# An antibody Fv against HPr, residue by residue

The binder covers a mostly helical surface of HPr, the phosphocarrier protein of the bacterial phosphotransferase system. A largely hydrophobic patch lies beside a polar edge made of histidine, arginine and glutamate side chains.

Target sequence: MVEQMVTIKNRAGIHARPAALLVQTASKFKSKIYIEKESDRINGKSIMGIITLGAGYDTNLKLIADGEDEQDALQALVHLFDSKFEED

Starting antibody Fv: VH: EVKLVESGEGLVKPGGSLKLSCAASGFTFSEYLMSWVRQTPEKRLDWVAYIVLNSGLKYYADTVKGRFTISRDNARNTLYLQMSSLKSEDTAMYYCTRVEVTVEGWYFDVWGTGTTVTVSS VL: DIVMTQSQKFMSTSVGDRVSVTCKASQNIYGFLAWYQQKSGQSPKVVIYSASSRYSGVPDRFTGSGSGTDFTLTISNVQSEDLAEYFCHQYYGDLWTFGGGTKLEIK

In silico complex, binder last:
């Protein structure tokens, strides 16, 4: 199991497109994926789970990956946050 | 059968208040994102607000922010819209809608029949 | 706010024809667009979501295309039951907006 803190860097926060990108990316990996905000933990492969976080700009989240490909999964997810979900 | 039925129609003066209700049946209401969409006399569609599953997270169109409050009672399968400081521009047919949220798309998959709000001096 | 523009308010066609309804977004919305059909006296109904995905039960003569800012709903072999007003809707942002609508009429 690996984990890392990330920060939401895009101004709009986790709206329809970032949520879809997160689920699509997480679903490529066999590892279990969780996203945690202030002790609330949701399934990172669930679009409704992600939407319920209500995570806005500058919010800190913990990414958690647990499985045989956990390092690759974590790196891919961290990249989405660092790249602002590939939005201009 | 999935069904949404709005109520609370009314004629109000500018600056007045009105509360709309939407009774939901035929699905697990607490599992869906719910929304209000209105249609003006000119037939334009305006999204008004949506509310996430547990009533803690709400989004509003700029034109209604600060004047309207969306809420839900999951125990009663009911969606609400509290309208205050009403303007003539708020005159419309108000639809209760259910929002399907998937990775493949978001859309209003169920609409009620609508309830009319008229704001007139 | 993301402005959705349907530049044609009215379009005339004949049964059996092919017609295209256009929608332009004021900024890149990728593919986060849906199309709604509204017949006289009825509530709107979703026809296309995600720019090109057909909603369950919608005839395959309805085709959605486009991405970014320019979107098209194409109806081939138009039937009398397709006479309606068509609205595009973006759900890319957290503030959702509709186009102004395009009313499809028979000559």

Structures and outcomes alike come from computer prediction, and none has been confirmed by experiment. HC and LC mark the antibody's heavy and light chains, numbered sequentially along each chain rather than by an antibody scheme. Each mutant is compared with the parent sequence, meaning the best design up to that point.

At the start, CDR-H2 lies against HPr M48, I51, T52 and G54, while CDR-H3 spans HPr A16, V23, Q24, I47, M48 and I51. The light chain meets HPr H15, A16, R17 and E87.

## CDR-L3 and CDR-H3 against the helices

LC Y91→F, in CDR-L3, ranks worse than the starting design. Either ring only grazes HPr A16, and HC L33 gains a contact with HPr M48, so the contacts do not explain the loss. The missing hydroxyl may have a role within the antibody.

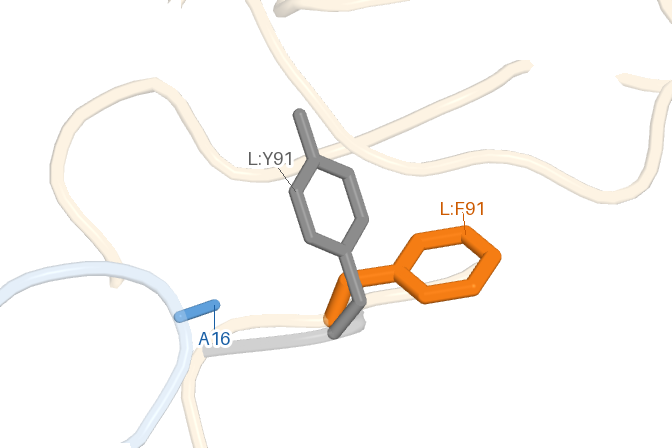
LC Y91→F beside HPr A16, with the old side chain in gray, the new one in orange and target residues in blue. Each close-up shows one of several predicted models, with close polar atoms joined by dashes; the text goes by what most predictions agree on, which may be fewer bonds.

With HC V101→F, predicted affinity decreases sharply. This CDR-H3 valine rests against HPr I47 and M48, whereas the mutant cannot be placed reliably on the target. Phenylalanine is also hydrophobic, so its size or shape is the likely problem.

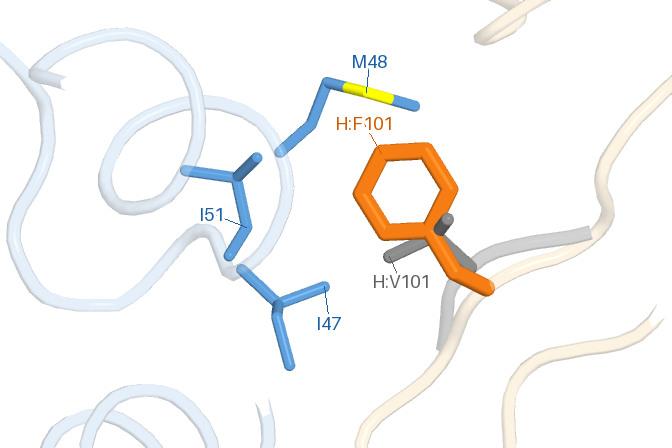
HC V101→F with HPr I47, M48 and I51.

HC V103→A, further along the loop, has a strongly negative predicted effect. Valine contacts HPr V23 and Q24, and with alanine no dependable complex emerges. A lone methyl group is probably too short to reach that helix.

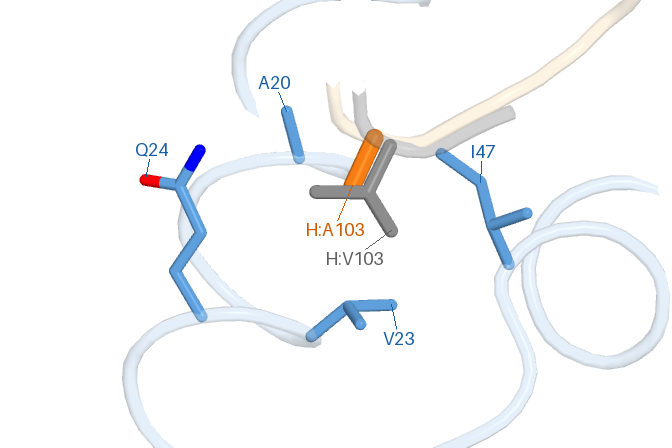
HC V103→A with HPr A20, V23, Q24 and I47.

HC W106→Y, also in CDR-H3, greatly reduces predicted binding. Tryptophan bridges HPr A16 and I51, while the tyrosine mutant has an uncertain binding mode. The smaller ring may be unable to cover both residues.

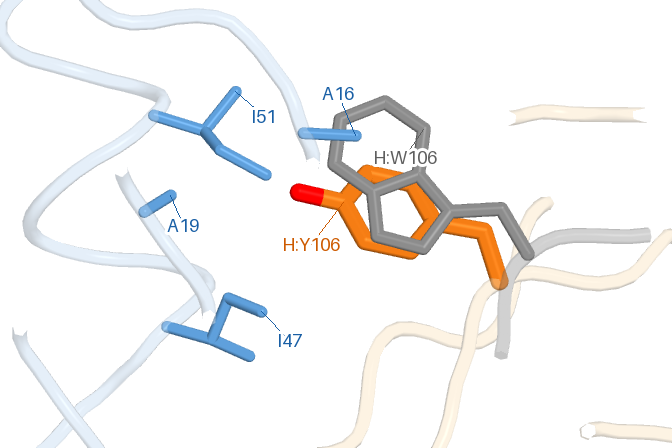
HC W106→Y with HPr A16, A19, I47 and I51.

HC W106→D ranks far worse, again without a trustworthy pose. Aspartate removes the aromatic surface and would put a charge against nonpolar HPr A16 and I51, where shedding its water is presumably costly.

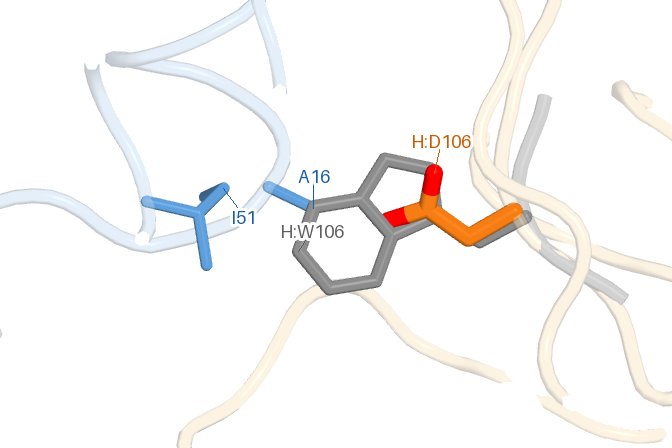
HC W106→D, laid onto the parent's pose, with HPr A16 and I51.

For HC V101→W, predicted affinity falls steeply. The valine's fit against HPr I47 and M48 gives way to an unresolved placement. Together with the phenylalanine result, this suggests too little room for an aromatic ring. The starting design is still the parent sequence.

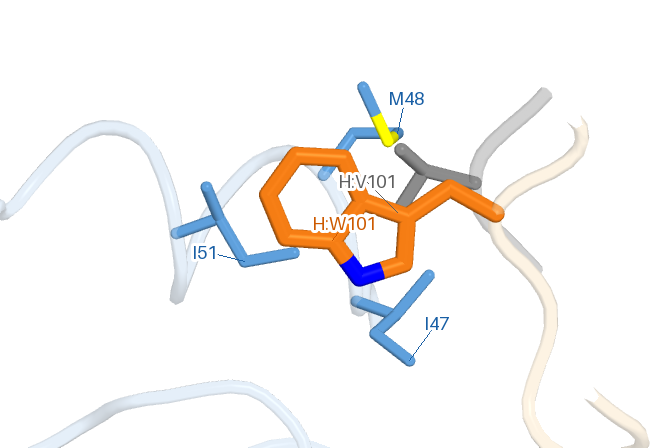
HC V101→W with HPr I47, M48 and I51.

## CDR-H2 and CDR-H1 around HPr M48

The CDR-H2 pair HC L53→I/S55→G improves predicted binding and becomes the parent sequence. Isoleucine keeps leucine's contacts with HPr M48 and T52, and HC position 55 has no stable contact before or after. Isoleucine's branching may fit better, or glycine may ease the loop's turn, but neither mutation can be credited separately.

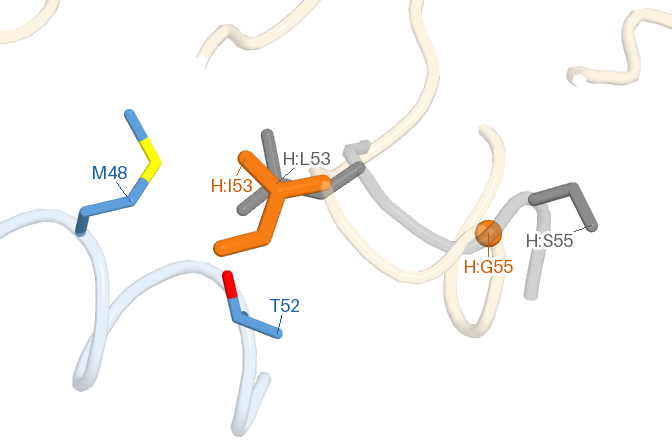
HC L53→I/S55→G with HPr M48 and T52.

HC L33→F, in CDR-H1, has a negative predicted effect. Leucine only brushes HPr M48 and I51, and phenylalanine packs against both, but HC I53 loses its contact with HPr M48. The ring appears to gain its place at a neighbor's expense.

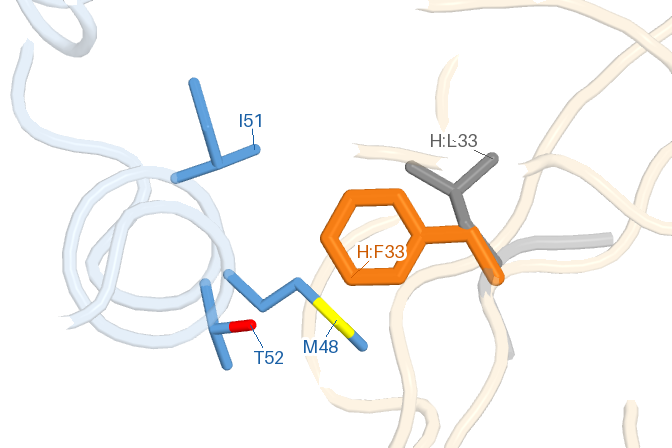
HC L33→F with HPr M48, I51 and T52.

## The polar edge and the adjoining hydrophobic patch

Predicted binding is reduced by LC S53→N/Y91→F. LC position 53, in CDR-L2, makes no lasting target contact with either side chain, and LC position 91 still just skims HPr A16. Since LC Y91→F ranks worse alone, it may account for this result too.

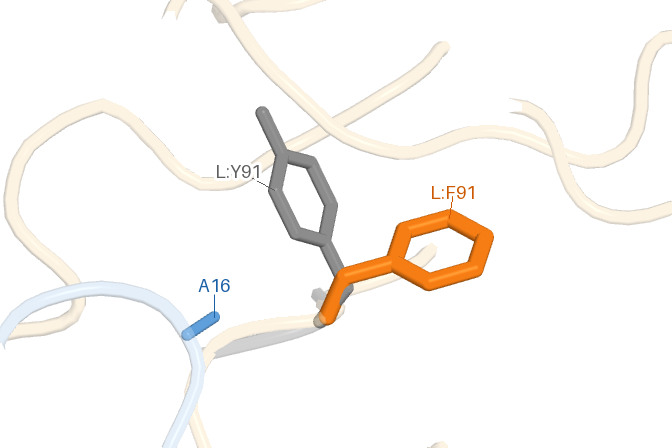
LC Y91→F with HPr A16.

LC Y30→D, in CDR-L1, causes a large decrease in predicted affinity. The tyrosine's packing against HPr R17 is replaced by a salt bridge, while LC Y92 loses both its packing against HPr H15 and its hydrogen bond to HPr E87. The new charge pair apparently cannot make up for these losses, and the target's nearby glutamates may also repel the aspartate.

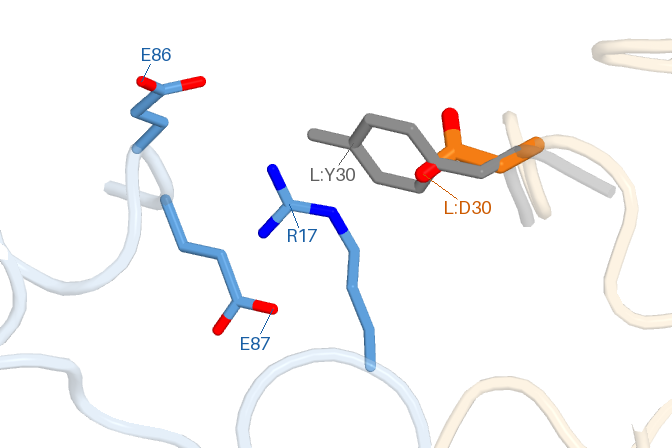
LC Y30→D with HPr R17, E86 and E87.

HC I53→H/W106→Y ranks far below the parent sequence. There, the isoleucine touches HPr M48 and T52 and the tryptophan touches HPr A16 and I51, but the mutant yields no reliable arrangement. HC W106→Y behaves this way alone, so the effect of the more polar histidine remains unknown.

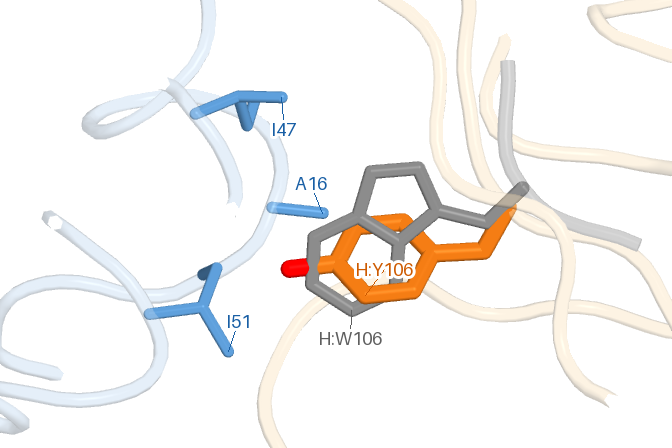
HC W106→Y, laid onto the parent's pose, with HPr A16, I47 and I51.

With LC D94→N, in CDR-L3, predicted affinity increases, and the mutation is carried forward. Aspartate lightly touches HPr A12 and H15, and asparagine adds an equally faint contact with HPr I14. The side chains are nearly the same shape, so removing the negative charge or adding a hydrogen bond donor is a plausible cause.

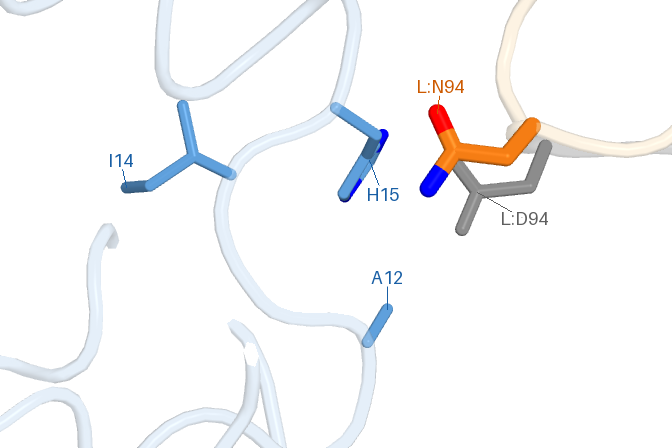
LC D94→N with HPr A12, I14 and H15.

The predicted effect of LC Y91→K is strongly negative. Contact with HPr A16 stays marginal, yet HC V103 comes away from HPr Q24. Since phenylalanine also ranks worse here, the tyrosine's ring and hydroxyl may both help to position the binding loops.

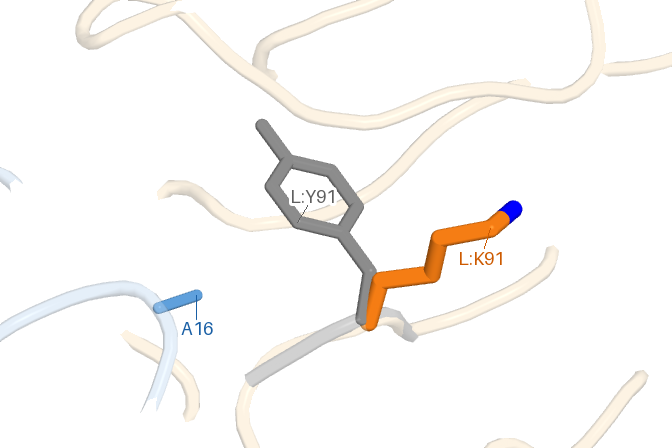
LC Y91→K with HPr A16.

LC G93→S ranks better and joins the parent sequence. Glycine grazes HPr H15, whereas serine has no persistent target contact. However, neighboring LC N94 now packs against HPr H15, while HC L57 leaves HPr G54. Serine allows fewer backbone conformations than glycine and may settle CDR-L3 into a more useful shape.

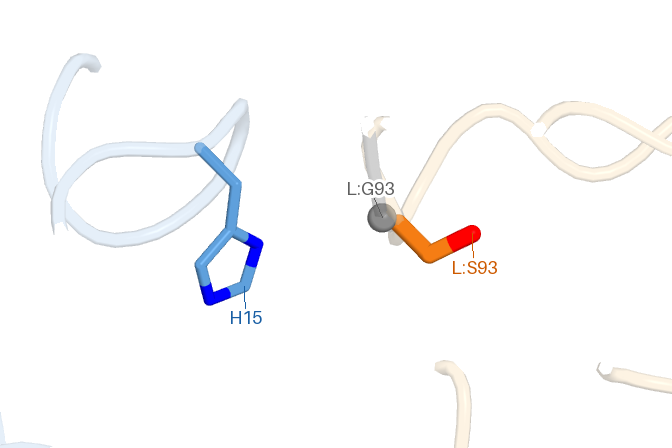
LC G93→S with HPr H15.

HC V101→L/LC N94→L leaves predicted binding much reduced. Both positions keep their partners: HPr I47, M48 and I51 for the first, and HPr H15 for the second. Elsewhere, HC I53 loses HPr T52, HC V103 trades HPr I47 for A20, and HC L57 regains HPr G54. The longer side chain at HC position 101 may displace its neighbors, but the two mutations cannot be disentangled.

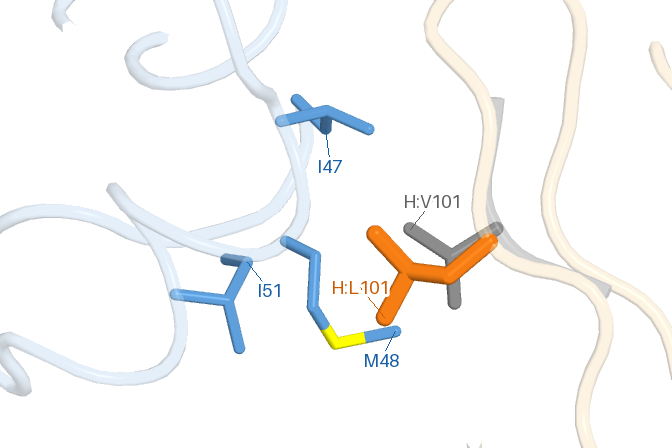
HC V101→L with HPr I47, M48 and I51.

LC Y92→T decreases predicted affinity. The backbone hydrogen bond to HPr H15 survives, but packing against HPr H15 and R17 and the hydrogen bond to HPr E87 disappear. Threonine also carries a hydroxyl but probably lacks the reach, and closer contact between LC Y91 and HPr A16 does not compensate.

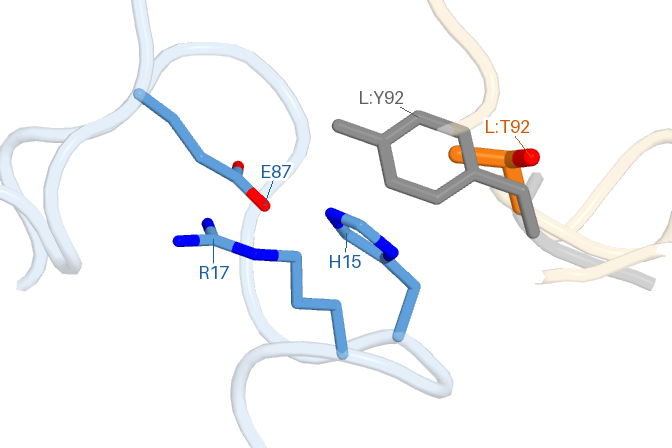
LC Y92→T with HPr H15, R17 and E87.

With HC T102→V, in CDR-H3, predicted binding is essentially unchanged, and the parent sequence is kept. These similarly shaped side chains both only skim HPr I47, which suggests that the hydroxyl matters little here.

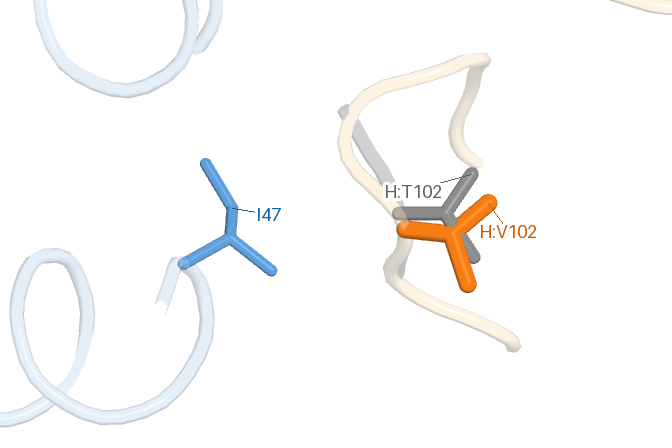
HC T102→V with HPr I47.

## The whole interface

The best design carries HC L53→I/S55→G and LC G93→S/D94→N. It ranks far better than the start, and its interface is predicted with confidence.

Final sequence: VH: EVKLVESGEGLVKPGGSLKLSCAASGFTFSEYLMSWVRQTPEKRLDWVAYIVINGGLKYYADTVKGRFTISRDNARNTLYLQMSSLKSEDTAMYYCTRVEVTVEGWYFDVWGTGTTVTVSS VL: DIVMTQSQKFMSTSVGDRVSVTCKASQNIYGFLAWYQQKSGQSPKVVIYSASSRYSGVPDRFTGSGSGTDFTLTISNVQSEDLAEYFCHQYYSNLWTFGGGTKLEIK

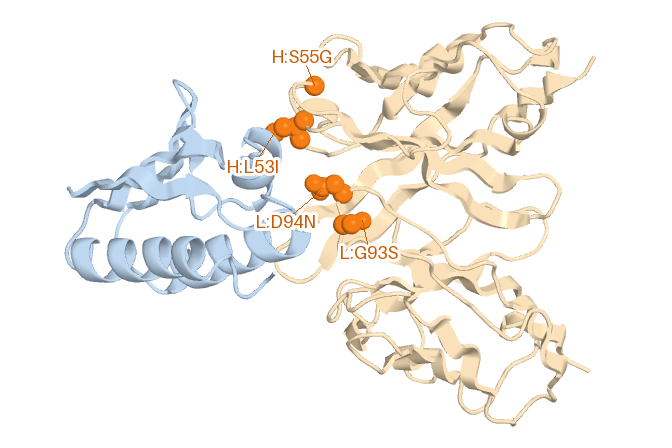
The final complex, with HPr in pale blue, the antibody in pale orange and the side chains that differ from the start as orange spheres.

On HPr's hydrophobic patch, the predictions favor closely sized nonpolar side chains. Compact HC V101 fits against HPr I47, M48 and I51, HC V103 reaches HPr V23, Q24 and I47, and the broad ring of HC W106 joins HPr A16 to I51. Beside them, HC I53 covers HPr M48 and T52 and is favored in combination with HC G55.

At the polar edge, the predictions favor aromatic residues: LC Y30 against HPr R17, alongside the untested LC F32, and LC Y92 against HPr H15 and R17 with a hydrogen bond to HPr E87. They also favor keeping LC Y91 and placing small, neutral, polar residues at LC positions 93 and 94, although these make few direct contacts.

The changes they disfavor are aromatic bulk at HC positions 33 and 101, smaller side chains at HC positions 103 and 106 or LC position 92, and the exchange of a ring for a charge at LC positions 30 and 91, even when a salt bridge results.